# Designing a minibinder around an exposed leucine on prephenate dehydratase TdaC

The residue to look at first is a leucine near the end of a target helix, followed directly by two arginines. It gives a binder something greasy to cover, with charge and polarity close on every side. Its owner is prephenate dehydratase TdaC from Alphaproteobacteria; enzymes of this family turn prephenate into phenylpyruvate on the way to phenylalanine.

Everything below about structure or binding comes from computed models, and nobody has tested any of it at the bench.

Target sequence, possibly one domain of the full protein: MDVQFETNSDVGYIPDAETFAWVKQVHTLGPTGTNCERAALSWALRRCQNASVKLHRTMEQAADSVACQDGAVLVGVVAYPHLHSIIYAHIQKMKLLDVFIMNTDNMVLASRTGAEPLTCATHPAPEKLLPTKVERRFVSSNVVAARDCAEGHADGCITTLCAAEKFGLPILRKFGPVPMGFTIHGPLEKRACQDCTQHA

Starting binder, a minibinder of 83 residues: MSEEMFKQLEGMDPRQMEQIIDFIRAHVVQMLESGERNPAAVRLAIRLIERVLERMKDDPKIQKRAKRILKLLKAVLKRLEES

Folding the sequences together gives this model.
């Protein structure tokens, strides 16, 4: 028996434009303005014919929704805590269909005056970019972080480069975008039927 | 993408229109995947697709394709402006 596995179409496979034409909904973690939303929009534009993006409060809720309906896929992110638990919780209904790399938002530390801040507005997700001694004012989005800083509710902020520039905030540090892995999970049956046809 | 592309659309046939739709789509995908946030570029993309729809009213294949892309581009713009 040849162990090269040349017939494994999932390894080294580059899907064509029609591979994901059946997808109608792309589900992922919200809220709006996150890397997961942007990844879902980008993937839908690149791979889908007529799909909409649906956002959920947790990745677990997104996965549950996908597992219960036709024409849906989940966008996961490799940095999500316990992504493996979501994968194994749904192993009988979903499998990995695609993987891609996309840059995260370009994150910066900005301040209203250009001085090193003692307080910073930040969404909870990137707050570890700040030294422990800096007081956090937690906010709902990167744009709100920049706005609150500009309006004087904090000395500085962690936000996107674009948001900092929009509000005219001096940039103290650039953390840059980070290449990040995103995963597409979807139904077993449609993938298995296609494989059976190709073997015939 | 530029305002000059509006003038260039005047003489294009359906195959050229499909290529323009694909170019616009690829440009927006590249913007999203690079981490760039540029709502103005997406607004321009939307206006270009709307011009394609206007000039190709009698071509149902182009109409269907352009409307699909327009829907996604509007969703992209909404999300960029909300964040």
């Amino acid at each position: 028996m040849d162990v090269q596995f040349e017939t494994n179409s999932d390894v080294g496979y580059i899907p064509d434009a029609e591979t994901f034409a059946w997808v109608k909904q792309v589900h992922t973690l919200g809220p709006t303005g996150t890397n997961c939303e942007r990844a879902a929009l980008s993937w839908a534009l690149r791979r889908c014919q007529n799909a909409s993006v649906k956002l959920h409060r947790t990745m677990e809720q997104a996965a549950d929704s996908v597992a219960c309906q036709d024409g849906a896929v989940l966008v996961g992110v490799v940095a999500y805590p316990h992504l493996h638990s979501i994968i194994y919780a749904h192993i009988q209904k979903m499998k990995l269909l695609d993987v891609f790399i996309m840059n995260t938002d370009n994150m910066v530390l900005a301040s209203r005056t250009g001085a090193e801040p003692l307080t910073c507005a930040t969404h909870p997700a990137p707050e570890k970019l700040l030294p422990t001694k800096v007081e956090r004012r937690f906010v709902s989005s990167n744009v709100v972080a920049a706005r609150d800083c500009a309006e004087g509710h904090a000395d500085g902020c962690i936000t996107t480069l674009c948001a900092a520039e929009k509000f005219g905030l001096p940039i103290l540090r650039k953390f840059g975008p980070v290449p990040m892995g995103f995963t597409i999970h979807g139904p077993l049956e449609k993938r298995a039927c296609q494989d059976c046809t190709q073997h015939a | 993408m530029s305002e000059e592309m509006f003038k260039q659309l005047e003489g294009m046939d359906p195959r050229q229109m499909e290529q323009i739709i694909d170019f616009i789509r690829a440009h927006v995908v590249q913007m999203l995947e690079s981490g760039e946030r540029n709502p103005a570029a997406v607004r321009l993309a939307i206006r270009l697709i709307e011009r394609v729809l206007e000039r190709m009213k009698d071509d149902p294949k182009i109409q269907k394709r352009a409307k699909r892309i327009l829907k996604l581009l509007k969703a992209v713009l909404k999300r960029l402006e909300e964040s």

That leucine is the target's Leu45. The binder lays its second and fourth helices across the target helix that carries it. From helix 2, Arg25, Val28 and Val29 touch Leu45, Leu32 covers Arg38, Leu41 and Ser42, and Glu33 pairs with Arg46. From helix 4, Leu72 rests on Ala44 and Leu45, Val76 meets Leu41, and Arg79 pairs with Glu37. The loop after helix 2 runs close to the target strand residue Asn103.

Each variant below is compared with the baseline, meaning the best design up to that point. A mutation joins the baseline only if it improves the prediction.

## Tryptophan in place of Leu72

This variant is expected to be a weaker binder than the baseline, so Leu72 stays. Leu72 sits on the binder's helix 4, where it covers the target's Ala44 and Leu45. With tryptophan there, the model no longer gives a reliable placement for the side chain, and those contacts can't be counted on. The likely reason is size: tryptophan is much bulkier than leucine, and the space beside a small alanine may not admit it.

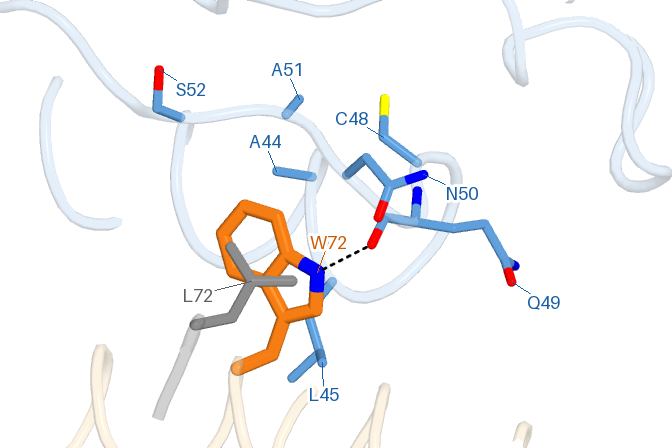
Close-up of tryptophan in place of the binder's Leu72, near the target's Ala44, Leu45 and Gln49, with the old side chain in gray, the new one in orange and the target's residues in blue. Only one of the repeated predictions is pictured each time, with dashes for its possible hydrogen bonds; the text counts only contacts that most of the models share.

## Methionine in place of Ile49

Predicted binding is stronger with this mutation, and methionine 49 enters the baseline. The contacts don't explain why. Position 49 is on helix 3 of the binder, and neither isoleucine nor methionine makes a lasting contact with the target. Any benefit would have to be indirect, perhaps through the way the binder's own helices pack, but that is only a guess.

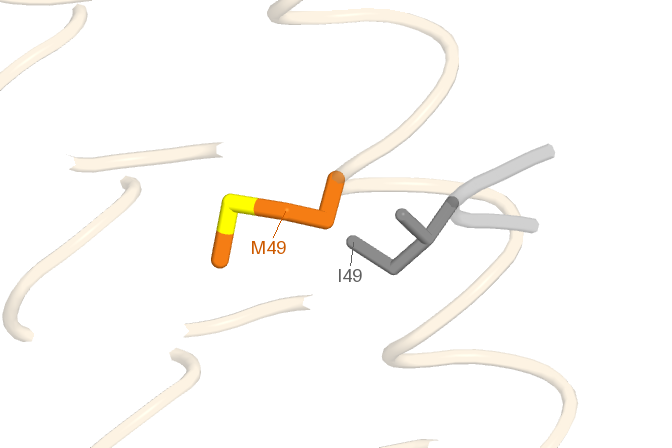
Close-up of methionine in place of the binder's Ile49, with no target residue close enough to be drawn.

## Leucine in place of Val76

The mutation is predicted to be strongly damaging, and the baseline keeps Val76. This helix 4 residue lies against the target's Leu41, a greasy pairing that suits both sides. Leucine is just as greasy, yet the model can't place it with confidence. Since polarity hardly changes, the extra size is the likelier problem, which would mean the fit around Leu41 is tight.

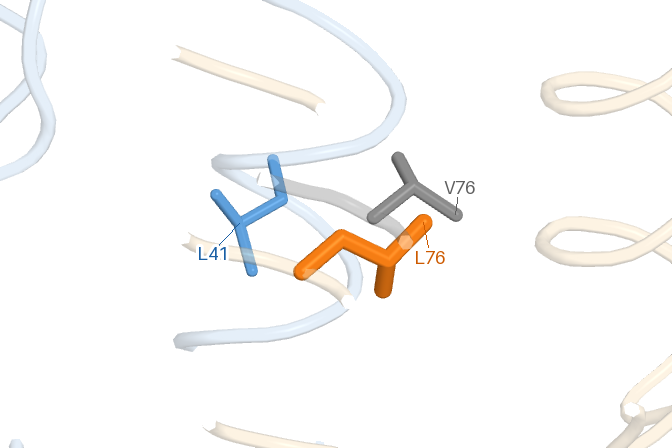
Close-up of leucine in place of the binder's Val76, beside the target's Leu41.

## Lysine in place of Arg25

This one is predicted to be tolerated: binding comes out about level with the baseline, which stays unchanged. Arg25 is on helix 2 and lies against the target's Leu45. Lysine keeps that contact. Both side chains are long, flexible and positively charged, with a greasy stem that can rest on leucine, so the swap probably changes little that matters here.

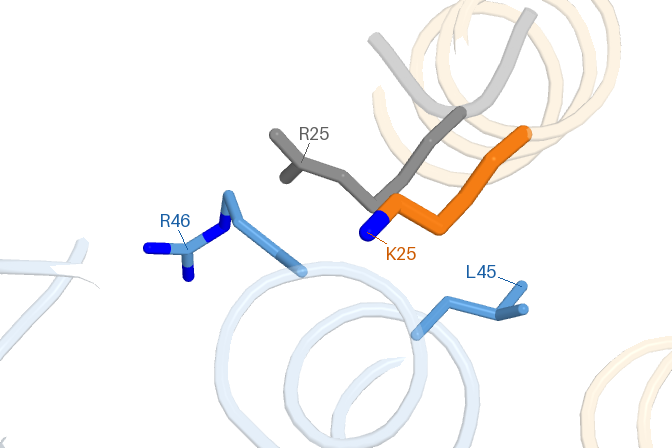
Close-up of lysine in place of the binder's Arg25, near the target's Leu45 and Arg46.

## Serine in place of Leu32

Predicted binding is weaker, and Leu32 is retained. In the baseline, this helix 2 residue covers the target's Arg38, Leu41 and Ser42, while its backbone also hydrogen-bonds to Arg38. The serine version has no dependable placement at the interface. Serine is small and polar, so it probably can't replace the greasy cover that leucine gives Leu41.

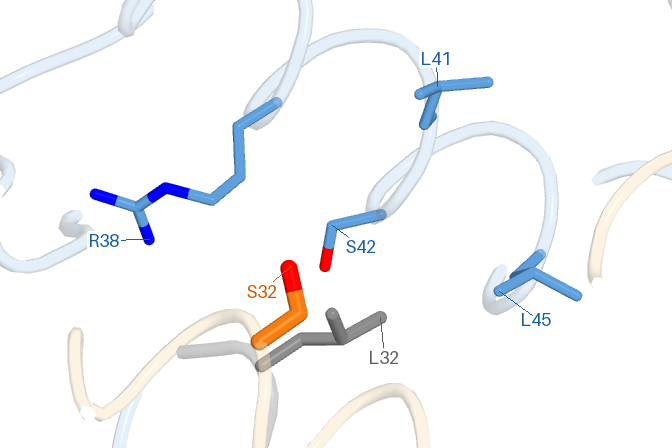
Close-up of serine in place of the binder's Leu32, near the target's Arg38, Leu41, Ser42 and Leu45.

## Phenylalanine in place of Arg25

Here the variant is expected to be a much weaker binder, and arginine remains at position 25. The same residue that accepts lysine doesn't accept an aromatic ring: the modelled contact with the target's Leu45 is no longer trustworthy. A greasy ring next to a leucine sounds reasonable on paper. However, phenylalanine lacks the positive charge and the flexibility that arginine and lysine share, and one or both may be what this position needs.

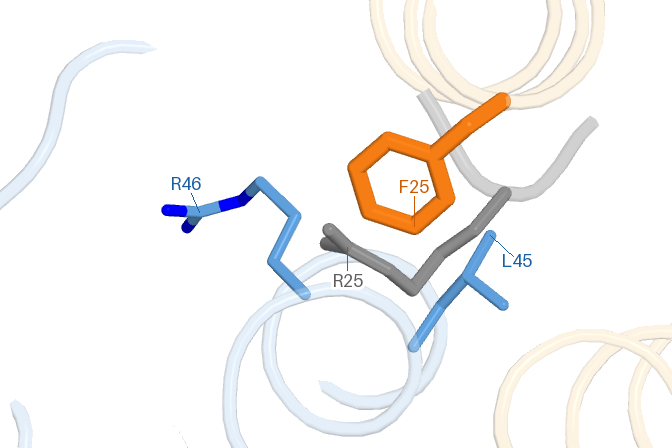
Close-up of phenylalanine in place of the binder's Arg25, near the target's Leu45 and Arg46.

## Lysine in place of Arg68

The predicted effect is neutral, and the baseline keeps Arg68. This residue is on helix 4, where it lies over the target's Gln49 and Asn50. Lysine still reaches Asn50 but gives up Gln49, which the binder's Arg25, Ile69 and Leu72 now touch instead. Lysine preserves the positive charge, and the neighbors' new contacts may make up for the lost one.

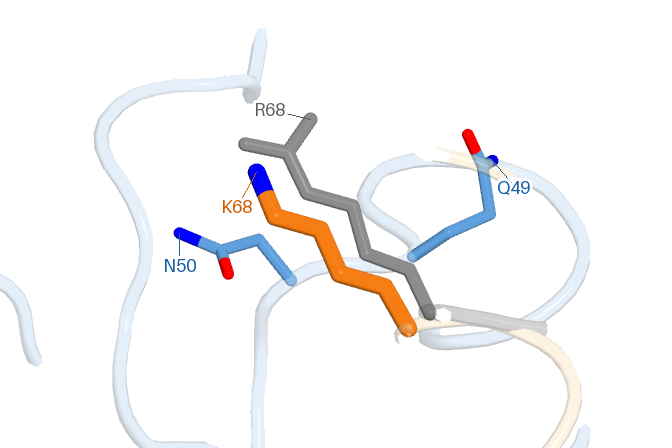
Close-up of lysine in place of the binder's Arg68, near the target's Gln49 and Asn50.

## Valine in place of Leu72

Going smaller at position 72 also gives a variant that is expected to bind less well, so leucine stays. Valine keeps a contact with the target's Leu45 and picks up Asn50, but it loses Ala44. The whole binder shifts in the model, and the backbone hydrogen bond from its Ser34 to the target's Asn103 disappears. Valine is shorter than leucine, so it may simply fill the space less well.

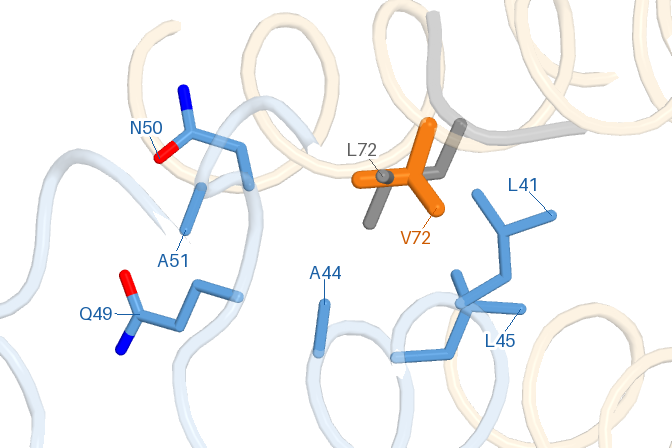
Close-up of valine in place of the binder's Leu72, near the target's Leu41, Ala44, Leu45 and Asn50.

## Glutamine in place of Glu33

Predicted binding is weaker without this glutamate, and the baseline holds on to it. Glu33, on helix 2, does several jobs: it forms a salt bridge with the target's Arg46, hydrogen-bonds to Ser42, touches Met102 and shares a backbone hydrogen bond with Asn103. Glutamine has nearly the same shape but no charge, and the model can't position it reliably. Losing the negative charge opposite Arg46 is the plainest explanation.

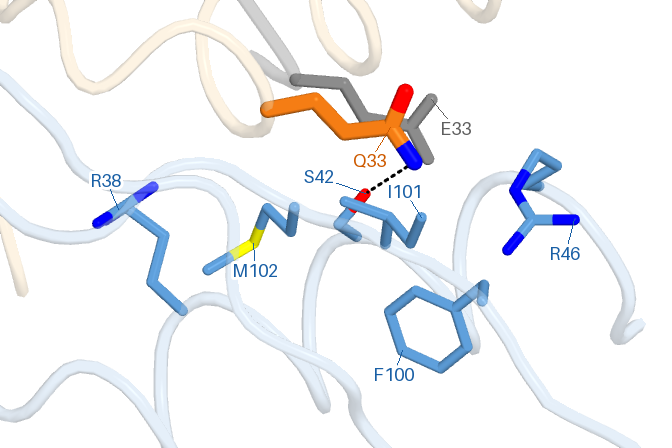
Close-up of glutamine in place of the binder's Glu33, near the target's Ser42, Arg46 and Met102.

## Serine in place of Gly35, with alanine in place of Glu82

Together these two mutations are predicted to be highly advantageous, and both join the baseline. Gly35 is in the loop after helix 2 and has only slight contact with the target's Arg38, Asn103 and Thr104; serine there hydrogen-bonds to Asp105. Glu82, near the end of helix 4, just grazes Lys166, whereas alanine makes an equally light contact with Thr32.

Elsewhere, the binder's Lys71 gains a hydrogen bond to Asn50, while Glu33 and Ser34 lose their backbone hydrogen bonds to Asn103. The new serine bond may help, but the pair was modelled together, so neither mutation can claim the gain.

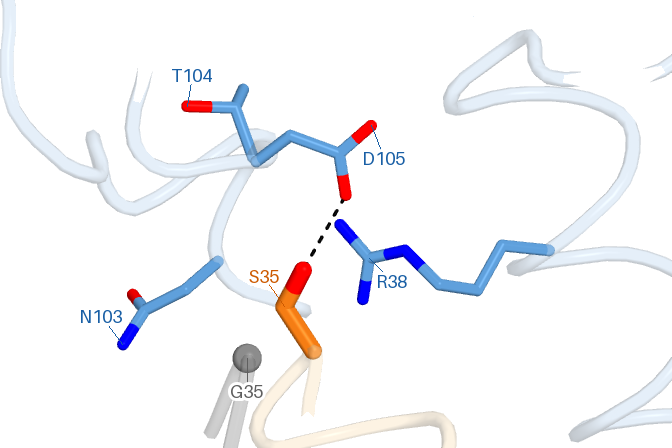
Close-up of serine in place of the binder's Gly35, near the target's Arg38, Asn103, Thr104 and Asp105.

## Glutamate in place of Asp22

This variant is predicted to bind about as well as the baseline, which keeps Asp22. The residue is on helix 2 but has no steady contact with the target, and neither does its replacement. Both carry a negative charge, so a neutral result is unsurprising. The model does show the binder's Arg68 gaining hydrogen bonds to Gln49, to both its side chain and its backbone, with no predicted benefit overall.

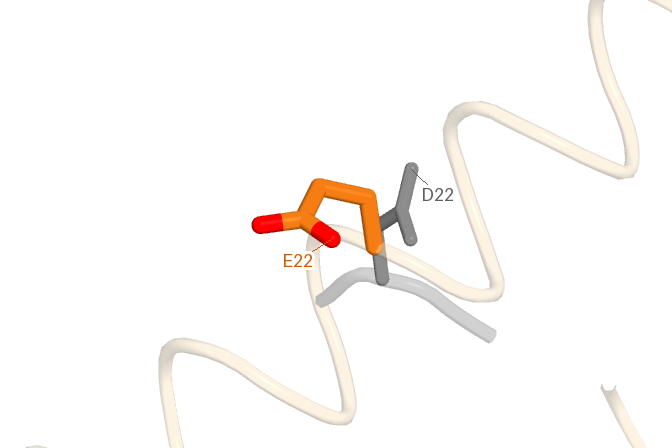
Close-up of glutamate in place of the binder's Asp22, with no target residue close enough to be drawn.

## Methionine in place of Val28, with aspartate in place of Leu32

The double variant is expected to be a far weaker binder, and neither mutation is kept. Both positions are on helix 2. Val28 makes only light contact with the target's Leu45, while Leu32 has its fuller set of contacts with Arg38, Leu41 and Ser42. Neither new side chain can be placed with confidence. A charged aspartate is a poor match for the greasy Leu41, which may account for much of the loss, but methionine's share can't be separated out.

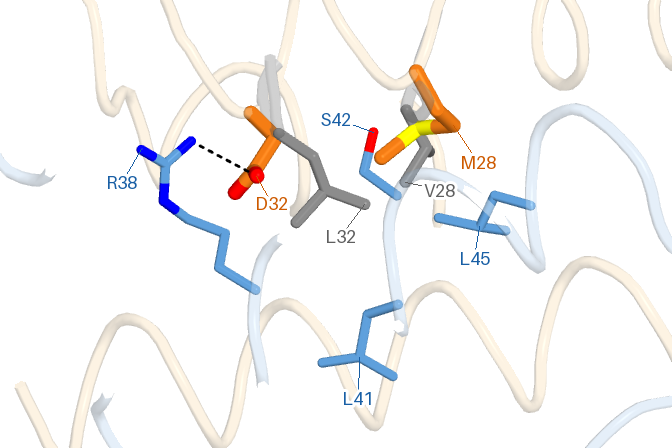
Close-up of aspartate in place of the binder's Leu32 and methionine in place of Val28, near the target's Arg38, Leu41, Ser42 and Leu45.

## Asparagine in place of Leu32

This mutation is predicted to be severely damaging, and Leu32 stays. What makes it instructive is that asparagine looks busy. It keeps the backbone hydrogen bond to the target's Arg38, and its side chain adds hydrogen bonds to Ser42 and to the backbone of Arg38. Other binder residues gain contacts too: Glu33 with Arg38, Arg68 with Gln49 and Ala82 with Thr32.

What goes missing is the contact with Leu41. As with the other polar replacements here, the loss of greasy cover probably costs more than the new hydrogen bonds return.

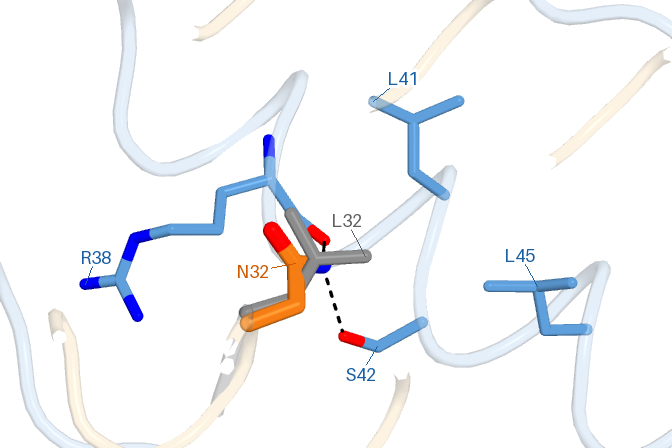
Close-up of asparagine in place of the binder's Leu32, near the target's Arg38, Leu41, Ser42 and Leu45.

## Alanine in place of Arg79

Predicted binding is stronger, and alanine 79 becomes part of the baseline. This may surprise you, because Arg79 on helix 4 looks well employed: it forms salt bridges with the target's Glu37 and Asp105 and hydrogen-bonds to the backbone of Gly33 and Thr34. It also sits close to Arg38, which carries the same charge. Alanine keeps only a contact with Glu37.

Elsewhere, Glu33 regains its backbone hydrogen bond with Asn103 and Ala82 touches Thr32, although Arg68 loses Gln49 and Lys71 loses its bond to Asn50. Relief from the repulsion near Arg38 is one plausible reason for the gain.

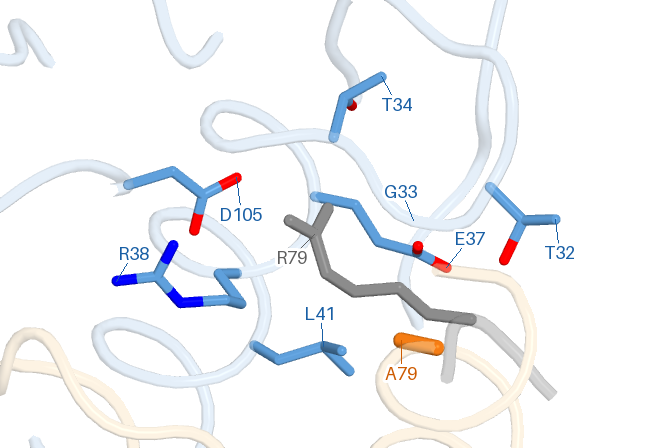
Close-up of alanine in place of the binder's Arg79, near the target's Gly33, Thr34, Glu37, Arg38 and Asp105.

## Leucine in place of Arg37, with isoleucine in place of Leu72

The pair is predicted to be tolerated, with no real change in binding, so the baseline stays as it is. Arg37, in the loop after helix 2, forms a salt bridge with the target's Asp105 but lies near the like-charged Arg38. Leucine gives up both interactions and rests on Arg38 instead. On helix 4, isoleucine 72 keeps Leu45 and loses Ala44.

The binder's Val28 gains contact with Leu45 and Ser34 recovers its backbone hydrogen bond to Asn103, while Leu32 loses Leu41. These changes may roughly cancel, but the pair doesn't show what either mutation does alone.

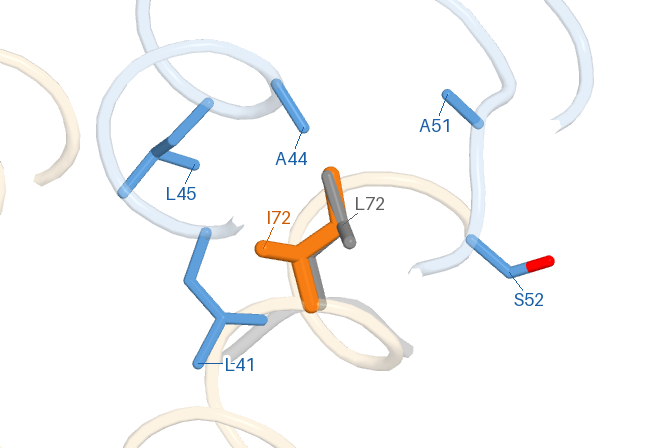
Close-up of isoleucine in place of the binder's Leu72, near the target's Leu41, Ala44 and Leu45.

## Asparagine in place of Glu10, with glycine in place of Ser35

Predicted binding is again about equal to the baseline, which keeps Glu10 and Ser35. Position 10 is on helix 1 and has no steady target contact with either residue. In the current baseline Ser35 only grazes the target's Asn103, Asn106 and Pro177, and glycine touches Arg38 and Asn103 just as lightly.

With glycine back, Ser34 hydrogen-bonds to Asn103 through its backbone and Arg37 reaches Cys162. Serine's side chain has little contact to lose here, which fits the neutral result, though an opposing effect from position 10 can't be excluded.

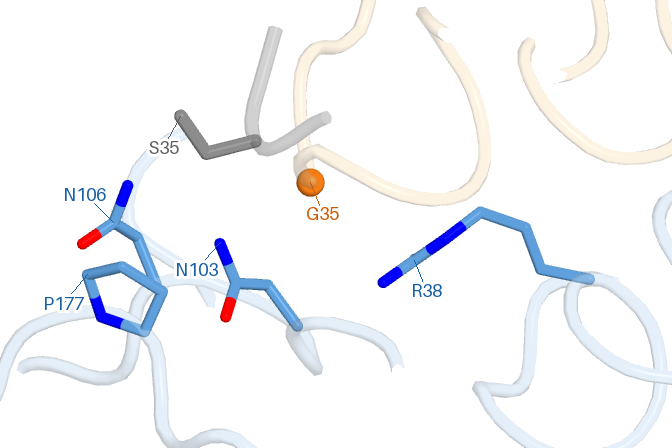
Close-up of glycine in place of the binder's Ser35, near the target's Arg38, Asn103, Asn106 and Pro177.

## Glutamate in place of Ala79, with glutamine in place of Ala82

This variant is expected to be a weaker binder, and both alanines stay. Glutamate 79 touches more of the target than alanine does, reaching Gly33, Glu37, Arg38 and Leu41, but it places a negative charge near the negative Glu37. Glutamine 82 still rests on Thr32, as alanine does. The charge clash is a reasonable suspect, though the two mutations were not modelled separately.

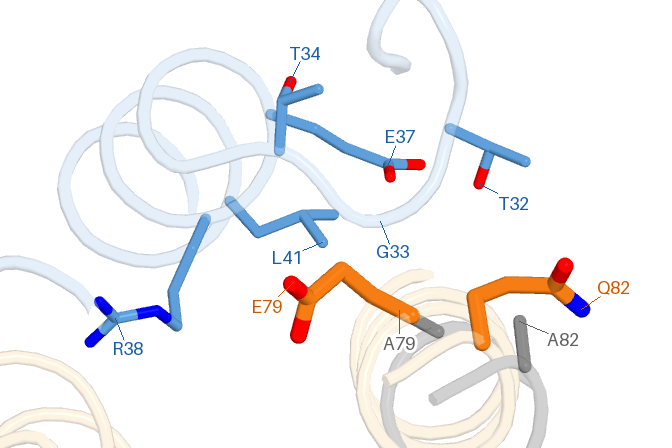
Close-up of glutamate in place of the binder's Ala79 and glutamine in place of Ala82, near the target's Thr32, Gly33, Glu37, Arg38 and Leu41.

## The best design and what this target wants

The best design carries four mutations relative to the start: methionine 49, serine 35, alanine 82 and alanine 79. It is predicted to bind far more strongly than the starting binder.

Final sequence: MSEEMFKQLEGMDPRQMEQIIDFIRAHVVQMLESSERNPAAVRLAIRLMERVLERMKDDPKIQKRAKRILKLLKAVLKALEAS

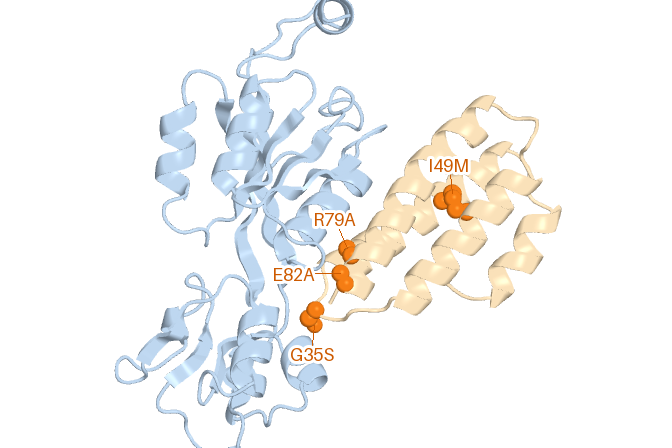
The whole final complex, with the target in pale blue, the binder in pale orange and the side chains that differ from the start shown as orange spheres.

The predictions favor a greasy center of carefully chosen size. Position 32 wants leucine over the target's Leu41; serine and asparagine both fare worse, as does aspartate when paired with a change at 28. Position 76 wants valine rather than leucine. Position 72 wants leucine: tryptophan and valine each look worse, while isoleucine passes only alongside a second mutation.

Around that center, charge has to match its surroundings. Position 33 favors glutamate, facing the target's Arg46. Position 25 favors a long, positively charged chain, either arginine or lysine, and not phenylalanine. Position 68 accepts either of those two near Gln49 and Asn50.

At the end of helix 4, less seems to be more. Alanine at 79 is predicted to beat arginine, and glutamate also looks unfavorable there, although it was tried only with a change at 82. Alanine at 82 belongs to favorable combinations but has never been isolated. The same doubt covers serine 35, whose reversal to glycine, tried together with a change at 10, makes no predicted difference.

So avoid polar side chains over Leu41, oversized ones beside Ala44 and Leu41, and charges placed next to their own kind around Glu37 and Arg38. Don't judge a variant by counting its contacts, either: asparagine 32 gains hydrogen bonds and is still predicted to bind much worse, while alanine 79 gives up salt bridges and is predicted to bind better.